# Shaping a minibinder against a START-like protein

The target is a START-like domain-containing protein from Flavobacteriaceae, possibly one domain of a larger chain. Its site spans helix, strands and loops, with many acidic side chains around a few hydrophobic ones.

Target sequence: MYILSKIIFHTTNQMNEKIKYELEFPIHASPSLLYQYISTPSGLSEWYADNVNSRGELFKFIWDGAEEQAKLLTKKSGERIKFRWIDDEDEPYYFEIRIQVDEITKDVSIMITDFAEEDEVEESKMLWENQISDLKQVLGSA

Starting minibinder, 64 residues: QRRIRRRLRRLLRRRLRFARMLFQKAVQKARADGGGVSPDELAQLVAEYERKRDEIIAKLDALQ

The predicted pose of the binder on its target:
């Protein structure tokens, strides 16, 4: 009785945790050009969303006329940008777009870190794959 | 609760983006496969997408 009720209480209080996942996408483009596309409203408007606007640390991403807001958490020039959705405020969740250059091969990749509910991770990965495909097309790379 | 409502809103907006992506890919595939998309084929793809989009939008509106 006590053990079962404690398991039920614990499970109920821990539902809906998002899990962290990472993706790597090889890209044939210079790091400096990639940084412009991942770190500016105009650059993100070319591949990530239909339109992007910013004011200070607040970014507004528009898909199909619907606006989603995120707060810029950090950026490092030439390297990465990290956001948190306003609807994830006070939660540890974020998404990050980072440029990686392999130290040996000098191959360039876009690294994605993101969070999603466990049963939503595969669809979230498919969305990223599609958006990166759009980025590759804008860059003229494959 | 406010936290649950925010989480569901984020989920539904991601699903809306996913539905649009699936529609766009289906149209793209149909155009590539046959050298063109018949009016009936396109109408079916559009109707399926609009049904799903409208369902998700109704759920988002209910959260407002």

All structures and rankings here come from computed predictions, not from measurements of binding. Each trial mutates the current lead, initially the starting design, and is compared with it. Mutations lie in the binder's first helix unless noted.

## Trial 1: R6E, R9Y, L11Q

Q: What do R6E, R9Y and L11Q do?

A: The design ranks far lower. Positions 6 and 9 let go of target D87, and in a different pose Q11 meets target D87 and D88 instead of E120. Losing positive charge beside this acidic loop probably hurts.

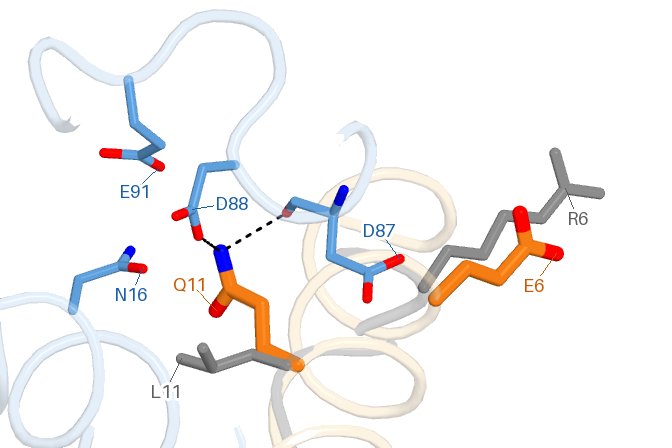
L11Q and R6E near target D87 and D88, with the old binder laid onto the new pose (old side chains gray, new orange, target blue). Throughout, dashed lines are the polar contacts of just the one model drawn; the text counts only contacts that most of the models share.

## Trial 2: R6M, R7Y, R10K

Q: How do R6M, R7Y and R10K fare?

A: A much weaker binder is expected. M6 still touches target D87, but Y7 trades a salt bridge to target E117 for a hydrogen bond. K10 pairs with target D88 and leaves E68 and W85, perhaps because lysine lacks arginine's broad, flat tip.

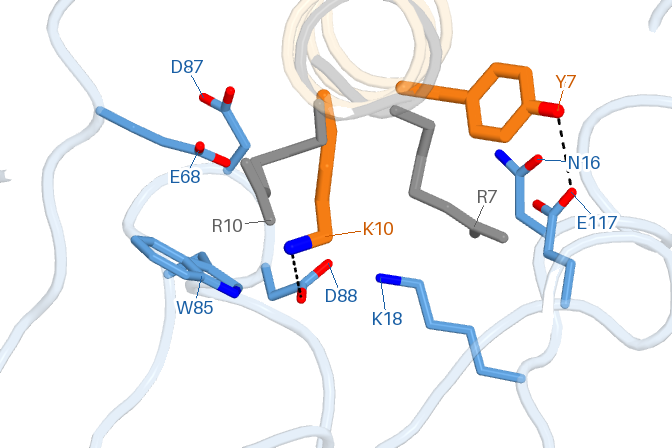
R7Y and R10K near target E68, W85, D88 and E117.

## Trial 3: R6K, R13E

Q: What follows from R6K with R13E?

A: This pair ranks far lower, with no reliable pose. Binder R13 rests against target E68, so a glutamate there may be repelled.

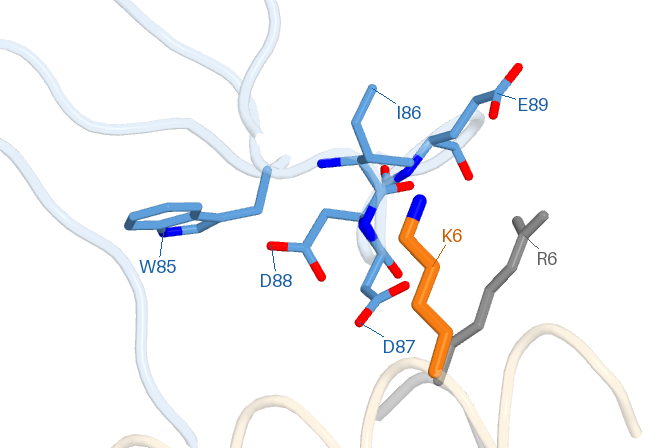
R6K near target D87, overlaid on the earlier pose.

## Trial 4: R7Q, R13Y

Q: Where do R7Q and R13Y leave the design?

A: It ranks higher and becomes the current lead. Q7 hydrogen-bonds to target K18 and D88, replacing an arginine that puts like charge beside that lysine. Y13 keeps the hydrogen bond to the target's E67 backbone and lies against both E67 and E68. Reduced repulsion, broader packing or both may explain the gain.

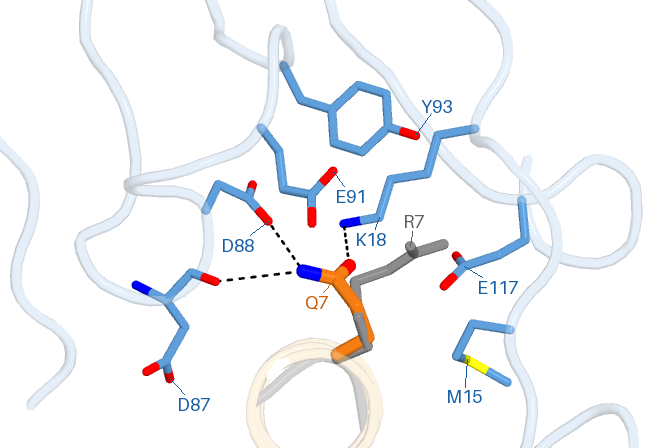
R7Q near target K18, D88 and E117.

## Trial 5: R9H, R17S

Q: What happens with R9H and R17S?

A: The ranking falls sharply, and the binder cannot be placed with confidence. In the current lead, R9 pairs with target D87, while R17 reaches target W63, L127 and Q131. Shorter, largely neutral replacements probably cannot do the same.

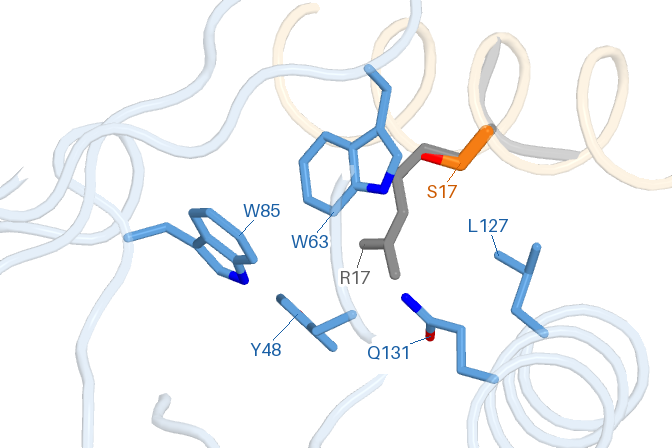
R17S near target W63, L127 and Q131, overlaid on the earlier pose.

## Trial 6: R6H, R10E

Q: How does the design respond to R6H and R10E?

A: It is expected to bind much more weakly, and its pose is uncertain. Binder R6 pairs with target D90, and binder R10 with target E68 and D88. Reversing the charge at position 10 likely turns attraction into repulsion.

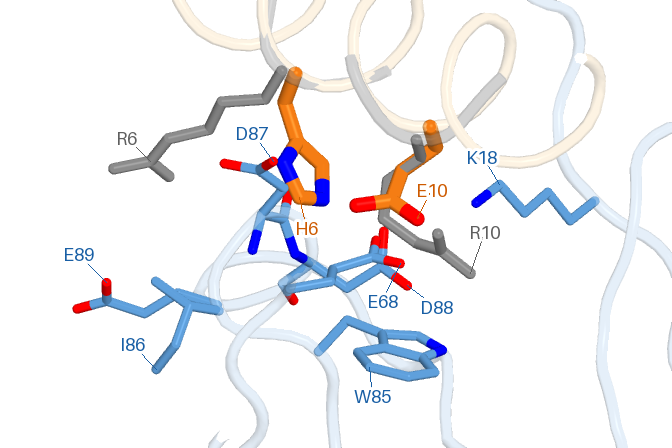
R10E and R6H near target E68, W85 and D88, overlaid on the earlier pose.

## Trial 7: L11E, R14F, R20M

Q: What comes of L11E, R14F and R20M?

A: A stronger binder is expected, and all three join Q7 and Y13 in the current lead. Position 14 gives up salt bridges to lay a ring against target E120, E123, S124 and L127. Position 20 likewise exchanges a bridge to target D50 for contact with target W63 and D64. Burying nonpolar surface plausibly outweighs those losses and the like charge E11 brings near target E120.

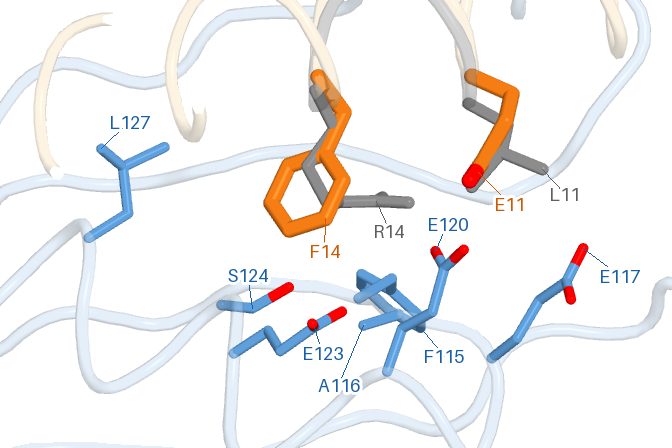
R14F and L11E near target E120, E123, S124 and L127.

## Trial 8: E11F, F14N

Q: What if E11F accompanies F14N?

A: The variant ranks far lower and has no dependable pose. Small, polar asparagine probably cannot replace the ring against target L127, even with the charge near target E120 removed.

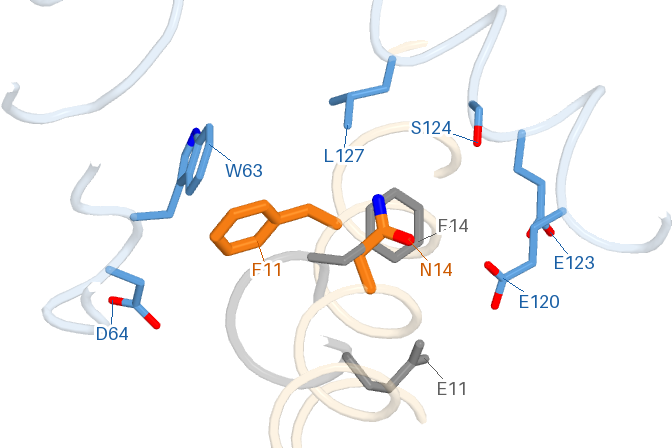
F14N and E11F near target E120 and L127.

## Trial 9: Q7N, R10N

Q: How do Q7N and R10N compare?

A: They rank lower. N7 preserves the hydrogen bond to target N16. N10 retains only a hydrogen bond to target D88, losing arginine's salt bridges and its contact with target W85, which seems the likelier cost.

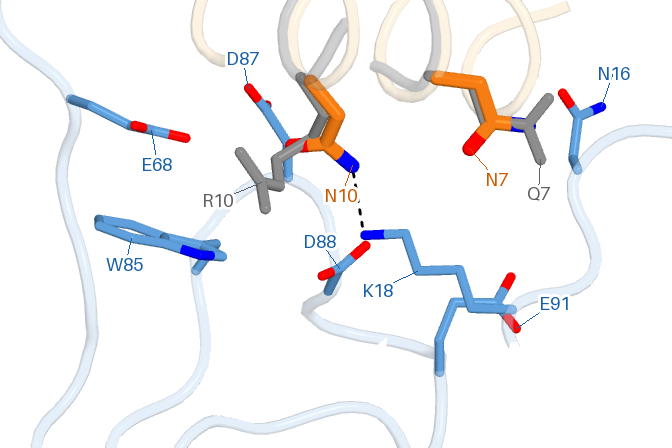
R10N and Q7N near target N16, E68, W85 and D88.

## Trial 10: R15N, M21F

Q: What is the effect of R15N and M21F?

A: Predicted binding is much weaker, with no trustworthy pose. R15N removes the charge that pairs with target E120 and E123. A rigid ring may also fit poorly where flexible M21 nestles against target M126, L127 and N130.

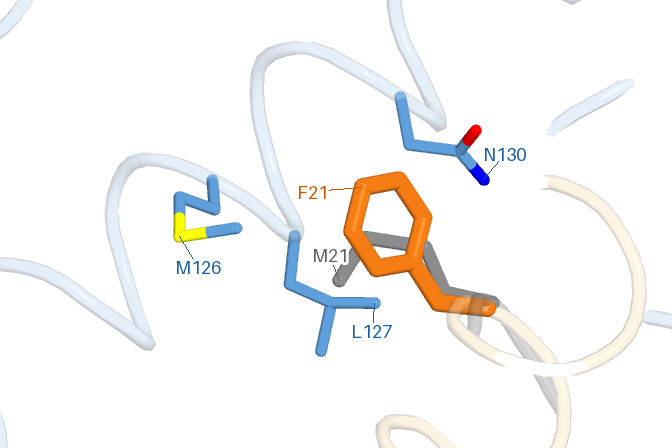
M21F near target M126, L127 and N130, overlaid on the earlier pose.

## Trial 11: R6K, Y13F, Q24R

Q: Where do R6K, Y13F and Q24R rank?

A: They come out about level, so the current lead stays. K6 keeps the bridge to target D90 and adds one to E89. F13 loses a backbone hydrogen bond but covers target A66, E67 and E68. Position 24, previously just grazing the target, pairs with its D50. Together, these exchanges bring no clear gain.

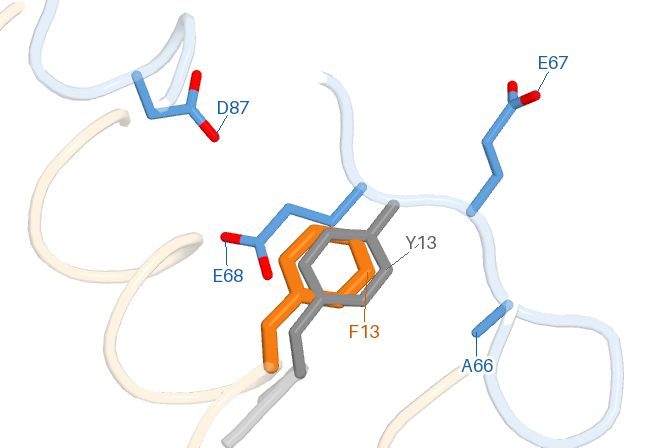
Y13F near target A66, E67 and E68.

## Trial 12: R10N, R17S, F18I

Q: What results from R10N, R17S and F18I?

A: A weaker binder is expected. In a different pose, N10 has no lasting partner, S17 only brushes the target helix, and position 18 moves from target E123 and M126 to W63. Shortening these side chains may remove anchors for the earlier arrangement.

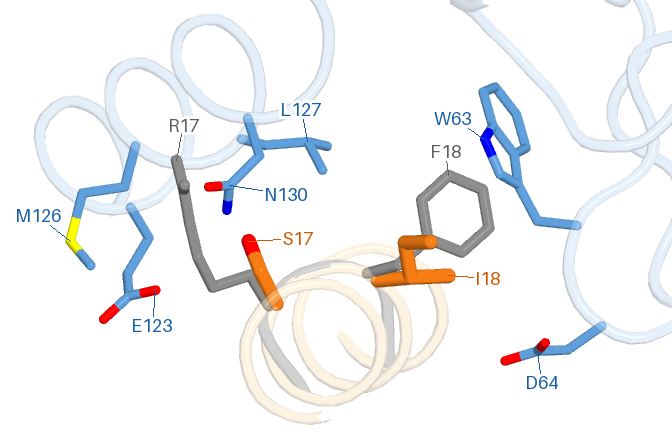
R17S and F18I near target W63, M126 and L127, with the old binder laid onto the new pose.

## Trial 13: E11D, K25Y

Q: What changes with E11D and K25Y?

A: The design ranks far lower. The pose shifts, neither new residue holds a contact, and binder Y49 stops packing against target D64. E11 merely sits near target E120 and K25 only skims target N130, so their contacts do not explain so large a drop.

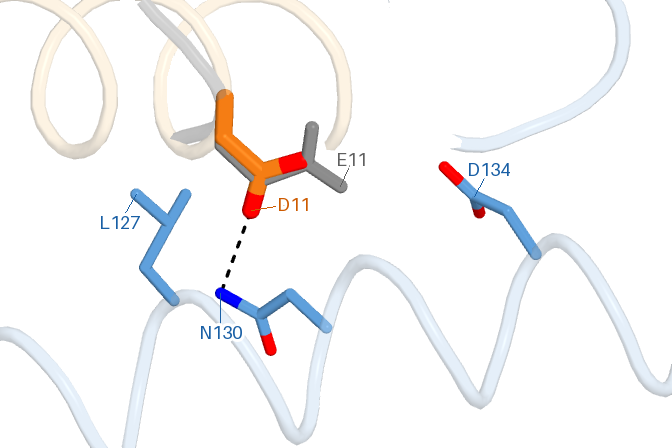
E11D with target L127, N130 and D134, the old binder laid onto the new pose.

## Trial 14: R6E, F18E, K25Q

Q: How do R6E, F18E and K25Q turn out?

A: Much weaker binding is predicted, and no clear pose emerges. Glutamates replace both the partner of target D90 and the ring against target E123 and M126, probably inviting repulsion in both places.

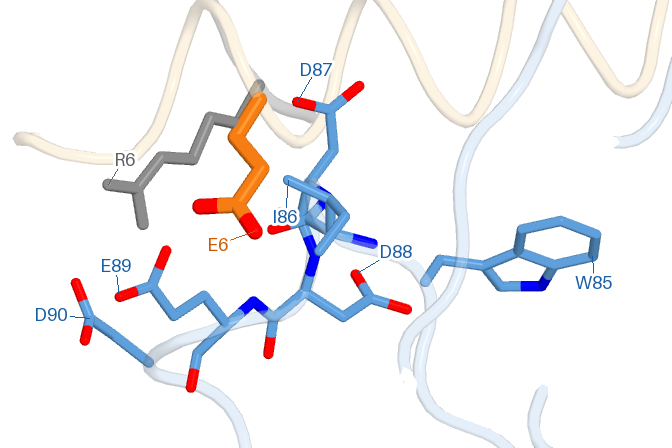
R6E near target D87 and D90, overlaid on the earlier pose.

## Trial 15: R10D, I57V

Q: What about R10D with I57V in the second helix?

A: The combination ranks far lower. The binder docks differently, with D10 at target S133 and V57 at target H28. Since I57 hardly touches the target in the current lead, charge reversal beside target E68 and D88 is the likelier cause.

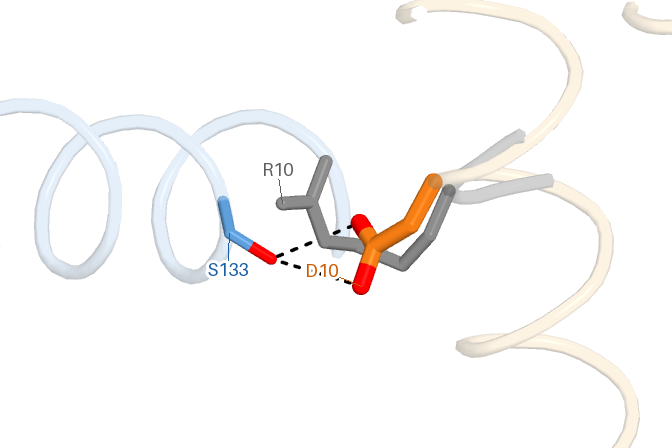
R10D near target S133, with the old binder laid onto the new pose.

## Trial 16: R6T, R10V

Q: How does the design do with R6T and R10V?

A: It ranks far lower, without a convincing pose. These short, neutral residues cannot form the arginines' salt bridges to target E68, D88 and D90, suggesting that merely avoiding repulsion is not enough.

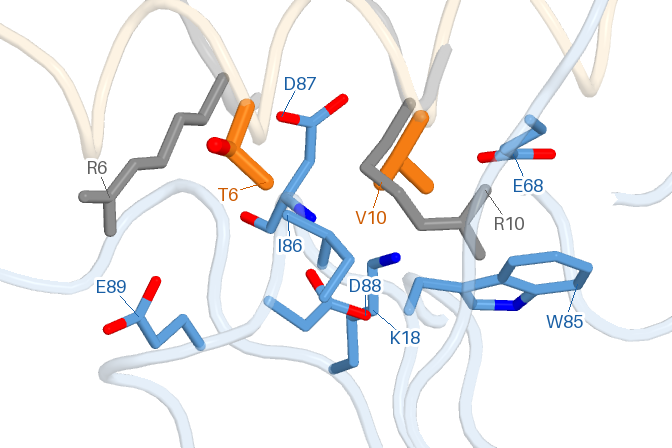
R10V and R6T near target E68, W85 and D88, overlaid on the earlier pose.

## Trial 17: R15K, Y49I, L60R

Q: What do R15K and the second-helix mutations Y49I and L60R bring?

A: The result is expected to be a much weaker binder. K15 keeps the bridges to target E120 and E123, and R60 remains peripheral. I49, however, loses tyrosine's hydrogen bond and packing with target D64. That loss may drive the accompanying shift in pose, which separates binder R10 from target D88 and binder M20 from target W63.

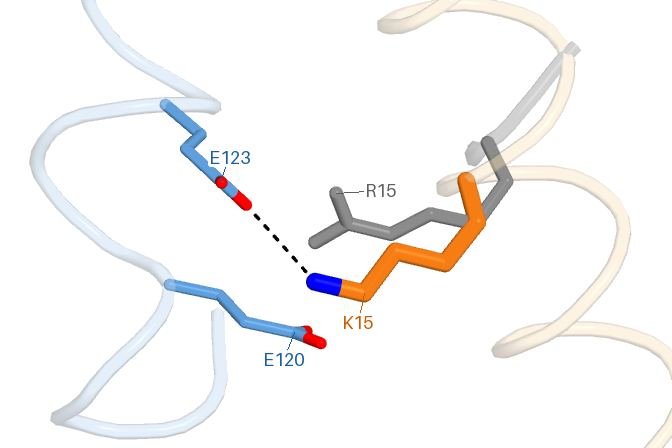
R15K near target E120 and E123.

## What this target wants

The best design comes from trial 7 and carries R7Q, L11E, R13Y, R14F and R20M. It ranks far higher than the start, with a confidently predicted interface.

Final sequence: QRRIRRQLRRELYFRLRFAMMLFQKAVQKARADGGGVSPDELAQLVAEYERKRDEIIAKLDALQ

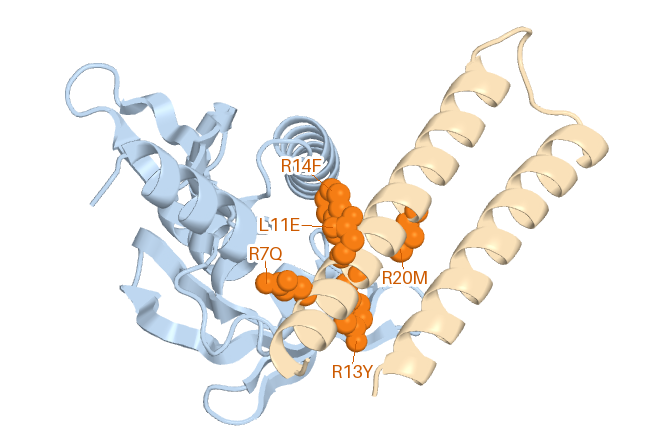
The whole final complex, with the target pale blue, the binder pale orange and mutated side chains as orange spheres.

Because every trial combines mutations, preferences at single positions are inferences. The predictions favor positive charge at binder positions 6, 9 and 10, facing the target's acidic loop, and at 15, facing target E120 and E123. Arginine at 10 has the most support, since every variant replacing it ranks lower, including one with lysine. Near target K18, neutral glutamine appears to suit position 7.

Further along, the predictions favor packing: an aromatic ring at 13 against the target strand, phenylalanines at 14 and 18 and methionine at 21 against the target helix, and binder R17 and M20 against target W63. From the second helix, binder Y49 and R53 hold target D64.

They disfavor acidic residues at binder positions 6, 10, 13 and 18, and small polar ones at 14 and 17. Even on this acidic target, some positions seem better served by a well-fitting nonpolar side chain than by another salt bridge.